Client: The target is a YtkA-like protein from Alphaproteobacteria: MRVLAFLAGLSAAPALACAPDPDALALTPEATASLVAYATLAPGRLSQPFEMQLVFCGEDAPAIQRVEVSAIMPAHQHGMNYEPVVTALDDGRFSVSGMVFHMPGSWQVQVAAFGDGEPVFYTLEVEAR

The starting antibody Fv, numbered sequentially along its heavy chain (HC) and light chain (LC), is: VH: QVQLVQSGGGVVQPGRSLKLSCLASGYSLTFSFMNWVKQRPGRGLEWIGRINFKDGNTHYNQDFKDRFTISRDKSKNTLYLQMNSLRPEDTAVYYCARMFLNYFADWGQGTLVTVSS VL: DIQMTQSPSTLSASVGDRVTITCKASENINNKLSWYQQKPGKAPKLLIYGASKLYTGVPSRFSGSGSGTDFTLTISSLQPDDFATYYCGQEYIPPFTFGQGTKVEVK

Co-folded model of the target and the binder:
């Protein structure tokens, strides 16, 4: 007899029917935003390129025309040496290639989503080791 | 709509102090780097410095760091510029500005400071 | 510090003219250059970022080009609303610095 040991912690998925990877990190919007943004990334060795996946959840996700990505180290006032490349995928998904954290410490990932109106800005803090 | 609303300017005598304010409405500054920019009459723009709103760490243009102090109040969503030992060449419009993705997209309306006897 | 040099300082033009403004950085700033428009009594307004990317809401007659040290703002067909002062600015390394401005005025 298999006993199902699911603890009471199963939340219903959001009514917007977007279920990001369980390892995804929620980005913080700078203002009230209709779209929730998630990032999946695994920075490897310092100074080695890594990929980030972005998922925007919400009814207006298909209206995103362009996404811009950067990162800065708050303690050093300098960002990544090269711009990453953002590639649009289906359904509010974006692949970001060429991310490089060349120094250990705290990085602030900055994301701007451009659609029909004002851009929406998001941040995510990431530690690089 | 997001806005930066400035206040605190005026006419002062040389050697006096002023504190300028910049209030954000429509968004939180918590994860923002906020900047002050000086513009003398008929002249270009000069960056004064910036503050990380989260931890209060500052970086200054060397020309300003002895007399000007940038601070913030997180609970009031407000940025400040403390200007001490004011001189006639400090007569200018002062802007607060937010930098994101390596550009200044959001600017306050500017605050005029006039230093004269 | 990175010095930014704009030319010309003043430019007289008519509606419909093609306008070109140049900006030169004293050292390599990659593409971390922005163009701003400013009208009297108003704050600067972002036009172009990343040397060539048009900011949202900016008319398509504005374009930017260049990388490294040499940059250009072009207005393909000047409109009445475009008479203003234009600044380039580098956001590569603090202290962030700006060109001295180019005033575009009615011929």

Consultant: All structures and binding outcomes here are computed predictions, not measurements.

Client: One variant combines HC F31->Y, LC I93->D and LC P94->L. In CDR-H1, F31 rests against target T28 and hydrogen-bonds through its backbone to target Q108. In CDR-L3, I93 and P94 only graze target H78 and Q77, respectively. Do these mutations improve recognition?

Consultant: No, predicted recognition is unaffected, so the starting design remains the baseline. HC Y31 adds target T123, and LC L94 and F96 settle against target Q77. However, HC H59 stops packing on Q77, and HC R98 on target E30, so gains and losses may cancel.

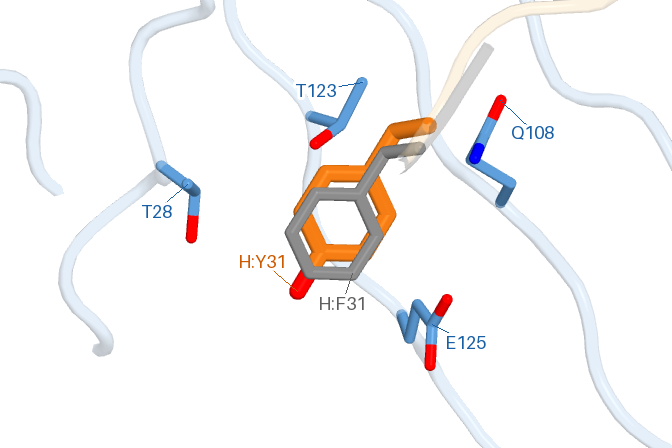
HC F31->Y near target T28, Q108, T123 and E125, with the old side chain gray, the new one orange and target residues blue. Only one of the repeated predictions is pictured each time, with dashes for its possible hydrogen bonds; the description keeps to bonds found in a majority of the models.

Client: HC S28, in CDR-H1, makes a backbone-to-backbone hydrogen bond with target E30. Verdict on S28->M?

Consultant: Strongly detrimental in the prediction, with no reliable bound arrangement. Methionine has the same backbone groups, so that bond doesn't explain the loss. Its long, nonpolar side chain may suit the site poorly.

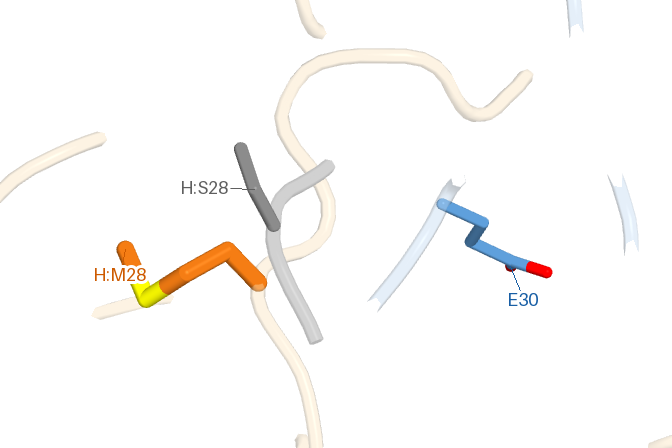
HC S28->M beside target E30.

Client: LC Y92, in CDR-L3, just brushes target H78. Is Y92->S beneficial, detrimental or neutral?

Consultant: Neutral, as modelled. Serine makes no lasting target contact, which suggests the ring contributes little.

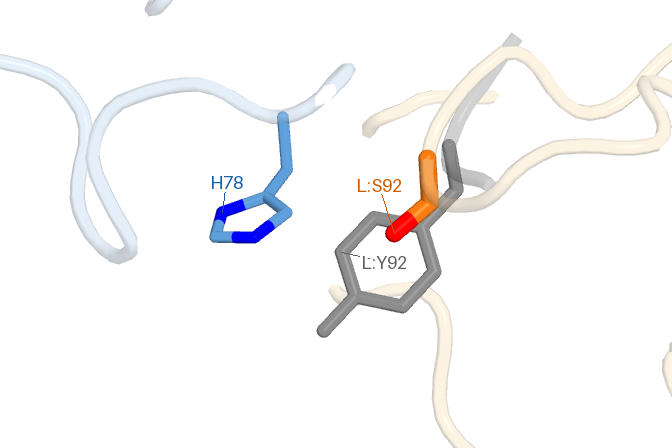
LC Y92->S with target H78.

Client: LC K53, in CDR-L2, lies against target E68 and forms salt bridges with target E68 and E83. Does K53->I hurt binding?

Consultant: Yes, it hurts predicted binding. Isoleucine only skims target R66 and E68, and the HC F31 backbone bond to target Q108 also disappears. Removing a positive charge beside these glutamates is the likely cost.

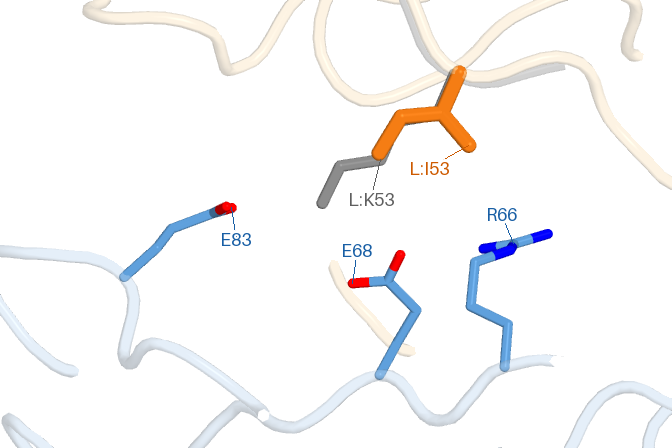
LC K53->I near target R66, E68 and E83.

Client: Take HC F100->W, HC L101->N and LC K53->N together. In CDR-H3, F100 packs against target Q110, V111, F121 and T123. L101 contacts target V69, S70, Q110 and A112, with a backbone bond to Q110, while K53 supplies those salt bridges. Does recognition improve?

Consultant: No, predicted recognition worsens sharply, and no dependable complex emerges. Tryptophan may crowd the target's strands, while the asparagines give up a hydrophobic contact and a charge. No one mutation can be singled out.

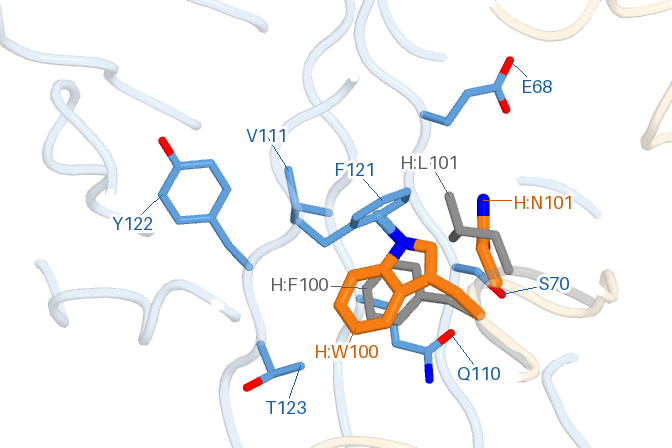
HC F100->W and L101->N with target E68, S70, Q110, V111, F121, Y122 and T123.

Client: HC Y103, in CDR-H3, lightly touches target F114 and F121. Verdict on Y103->D?

Consultant: Predicted to be highly detrimental, leaving the binding position uncertain. Such light contacts hardly account for that. A carboxylate may be costly beside these nonpolar rings, or the loop may need an aromatic residue for its shape.

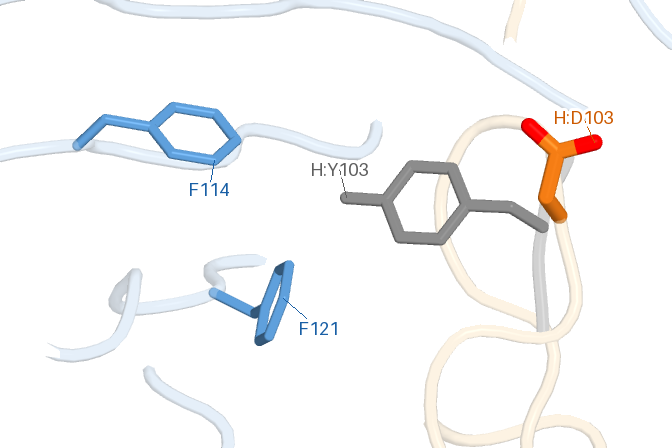
HC Y103->D near target F114 and F121.

Client: Consider HC S28->N, HC F31->Y and LC P94->F. S28 bonds to the backbone of target E30, F31 contacts target T28 and Q108, and P94 grazes target Q77. Which label fits: beneficial, detrimental or neutral?

Consultant: The prediction is neutral. HC N28 keeps the backbone bond, so this site appears to accept a small polar replacement. HC Y31 adds target T123 and E125, and LC F94 leans on target Q77. Possibly offsetting this, HC H59, R98 and L101 lose packing against target Q77, E30 and V69, respectively.

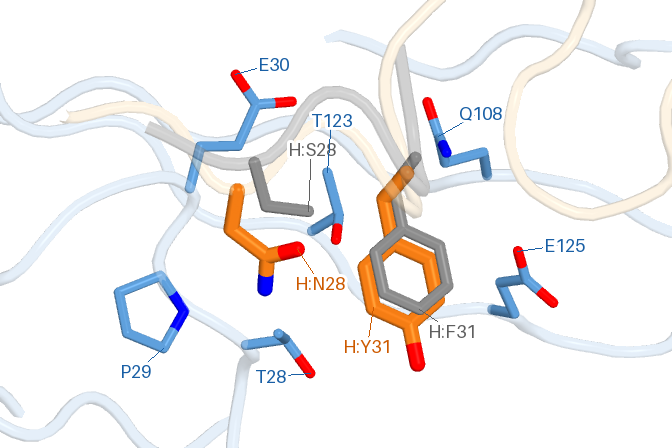
HC F31->Y and S28->N with target T28, P29, E30, Q108, T123 and E125.

Client: Another variant has HC H59->G, LC Y55->R and LC Y92->E. H59, in CDR-H2, packs against and hydrogen-bonds to target Q77. Y55, in CDR-L2, skims target F114, P119 and F121, and Y92 brushes target H78. Does this hurt binding?

Consultant: Yes, predicted binding suffers badly, with no trustworthy placement on the target. Glycine removes a side-chain partner for target Q77, and arginine brings charge to a nonpolar patch. Either could matter, as could the new glutamate.

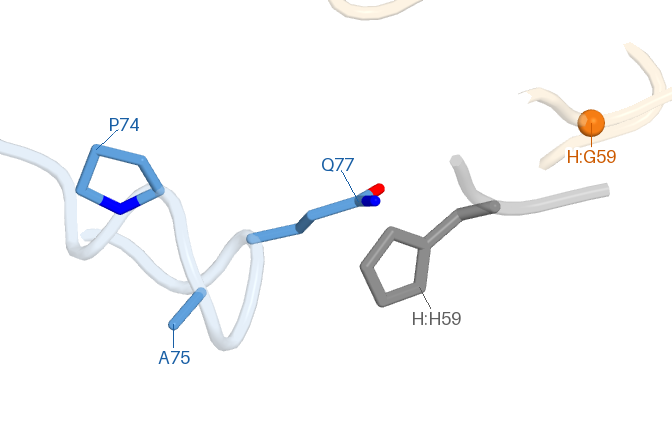
HC H59->G near target P74, A75 and Q77.

Client: HC G26, in CDR-H1, has only a glancing contact with target A31. Does G26->W improve recognition?

Consultant: No, modelled recognition worsens. Tryptophan gains no real contact, while HC Y27 and R98 stop packing against target E30. Glycine may permit a loop shape that bulkier residues disturb.

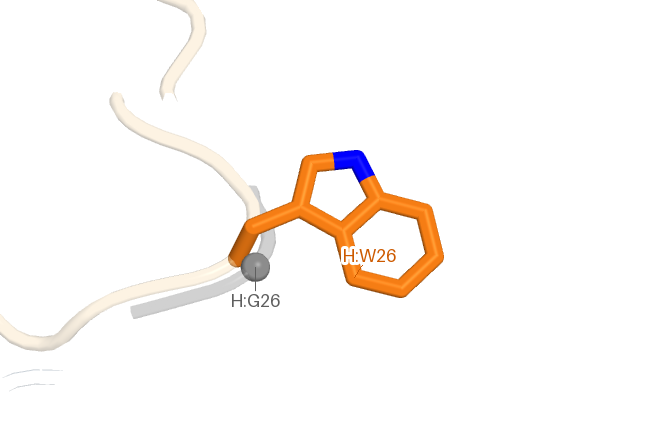
HC G26->W, with no target residue close enough to be drawn.

Client: HC F33, in CDR-H1, sits against target I72 and P74. HC Y103 and LC Y55 both graze the patch around target F114 and F121. Verdict on HC F33->Y, HC Y103->N and LC Y55->K together?

Consultant: Severely detrimental by prediction, and no convincing complex forms. Each mutation adds polarity beside nonpolar target residues, a plausible cause, though their effects can't be separated.

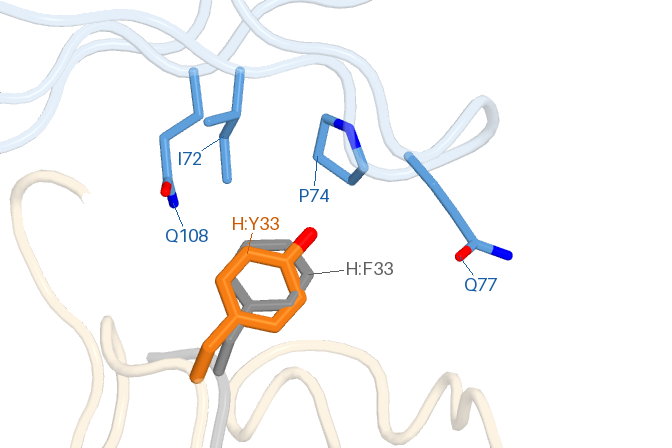
HC F33->Y with target I72, P74, Q77 and Q108.

Client: HC N52, in CDR-H2, scarcely reaches target P74. Would you label N52->Y beneficial, detrimental or neutral?

Consultant: Beneficial, with a large predicted gain, and it becomes the baseline. The ring packs against target P74, and the tyrosine hydrogen-bonds to target Q108 and E125. Its reach and hydroxyl tip probably let it serve both nonpolar and polar neighbors, outweighing a lost bond between LC N31 and target E83.

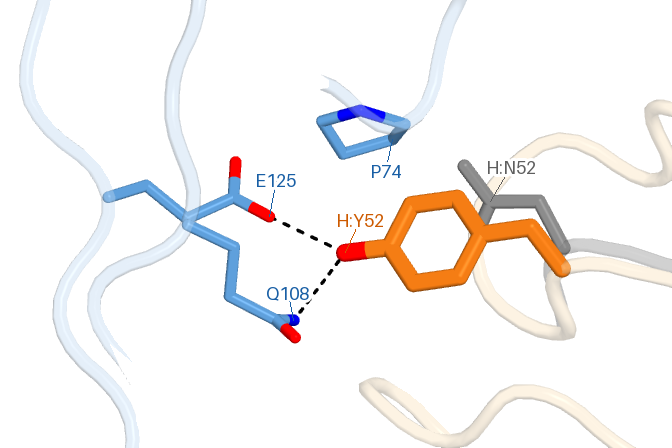
HC N52->Y with target P74, Q108 and E125.

Client: On this baseline, HC F100 lies against target Q110, V111, F121 and T123. Does F100->D hurt binding?

Consultant: Yes, predicted binding falls steeply, and no bound orientation is credible. Aspartate probably cannot fill the ring's space, and would bury a charge against the target's strands.

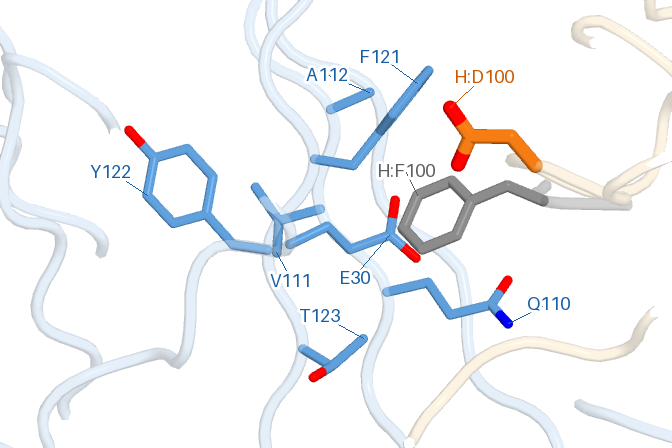
HC F100->D laid onto the baseline's pose, with target E30, Q110, V111, A112, F121, Y122 and T123.

Client: HC N102, in CDR-H3, makes faint contact with target S70. Does N102->F improve recognition?

Consultant: No, computed recognition is unaffected, and the baseline stands. Phenylalanine packs against target S70 and I72, so a ring fits, but extra contact alone apparently isn't enough.

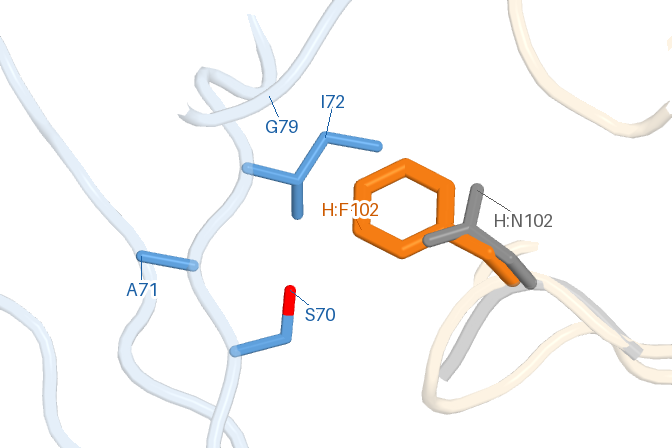
HC N102->F near target S70, A71, I72 and G79.

Client: HC Y103 still skims target F114 and F121. Verdict on Y103->F?

Consultant: Beneficial in the prediction, so it joins HC Y52 in the baseline. Phenylalanine only grazes target F121, so new contacts don't explain the gain. Considering the aspartate and asparagine variants too, I infer that this site prefers a ring without a polar group.

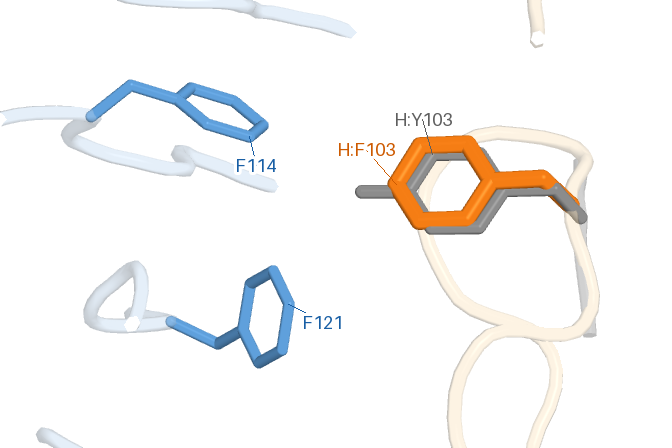
HC Y103->F beside target F114 and F121.

Client: Framework residue LC Y49 hydrogen-bonds to target R66 and E68 and packs against target E68 and F114. Is Y49->E beneficial, detrimental or neutral?

Consultant: Predicted to be neutral, and it isn't kept. Glutamate forms a salt bridge with target R66 but sits near the like-charged E68, and HC L101 loses contact with target A112. Attraction may be offset by repulsion and lost packing.

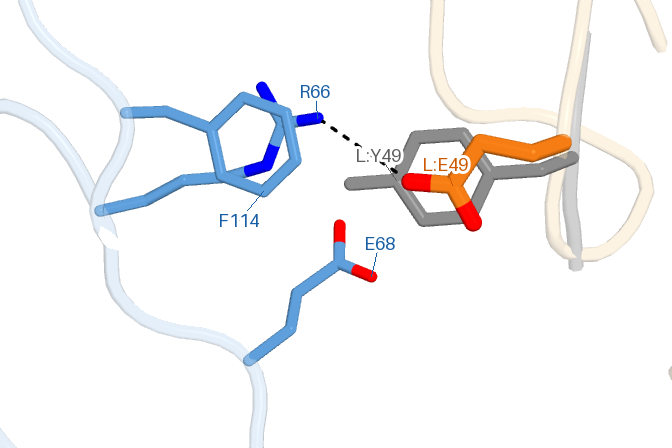
LC Y49->E with target R66, E68 and F114.

Client: Now combine HC F31->Y, N102->F and A105->P. In this baseline, F31 contacts target T28, T123 and E125, with its backbone bond to Q108. N102 grazes target S70, and A105, in CDR-H3, has no lasting target contact. Does this hurt binding?

Consultant: No, it helps predicted binding, and all these mutations enter the baseline. HC Y31 keeps the same contacts, while HC F102 packs on target S70 and HC P105 on target F121. LC K32 gains a salt bridge with target E83, though HC L101 loses target A112. Proline may also stiffen the loop, but it never appears alone, so the credit belongs to the combination.

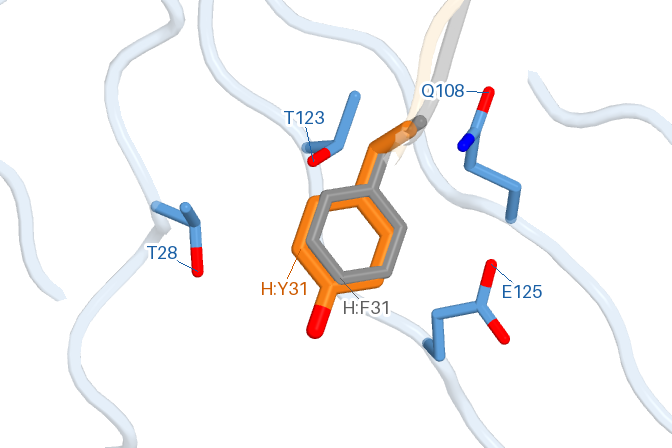
HC F31->Y near target T28, Q108, T123 and E125.

Client: Which design is best overall?

Consultant: That last variant, with a confidently modelled interface and far better predicted binding than the start. It carries HC F31->Y, N52->Y, N102->F, Y103->F and A105->P, with the LC unchanged: VH: QVQLVQSGGGVVQPGRSLKLSCLASGYSLTYSFMNWVKQRPGRGLEWIGRIYFKDGNTHYNQDFKDRFTISRDKSKNTLYLQMNSLRPEDTAVYYCARMFLFFFPDWGQGTLVTVSS VL: DIQMTQSPSTLSASVGDRVTITCKASENINNKLSWYQQKPGKAPKLLIYGASKLYTGVPSRFSGSGSGTDFTLTISSLQPDDFATYYCGQEYIPPFTFGQGTKVEVK

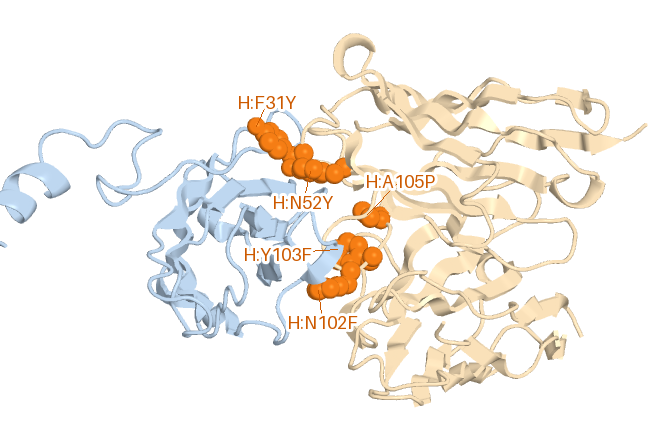
The final complex, with the target pale blue, the binder pale orange and side chains that differ from the start as orange spheres.

Client: What does this target want from a binder?

Consultant: The predictions favor hydrophobic CDR-H3 residues against its strands: phenylalanine at HC 100 over target Q110, V111 and F121 to T123, leucine at HC 101 near target S70, and phenylalanine at HC 103 beside target F121. HC F102 and P105 fit here too, though their benefit is shown only in combination.

The clearest predicted gain comes from tyrosine at HC 52, linking target P74 with Q108 and E125. Around it, the favored design keeps aromatic rings at HC 31 and 33, HC H59 on target Q77, and LC Y55 on target F114 and P119. Positive side chains meet the target's glutamates: HC R98 at E30, HC K54 at E125, LC K53 at E68 and LC K32 at E83.

The predictions disfavor aspartate at HC 100 or 103, losing the charge at LC 53, tryptophan at HC 26 and methionine at HC 28. The CDR-L3 changes show no predicted gain, and added contact seems most useful when it matches the target's chemistry without displacing existing interactions.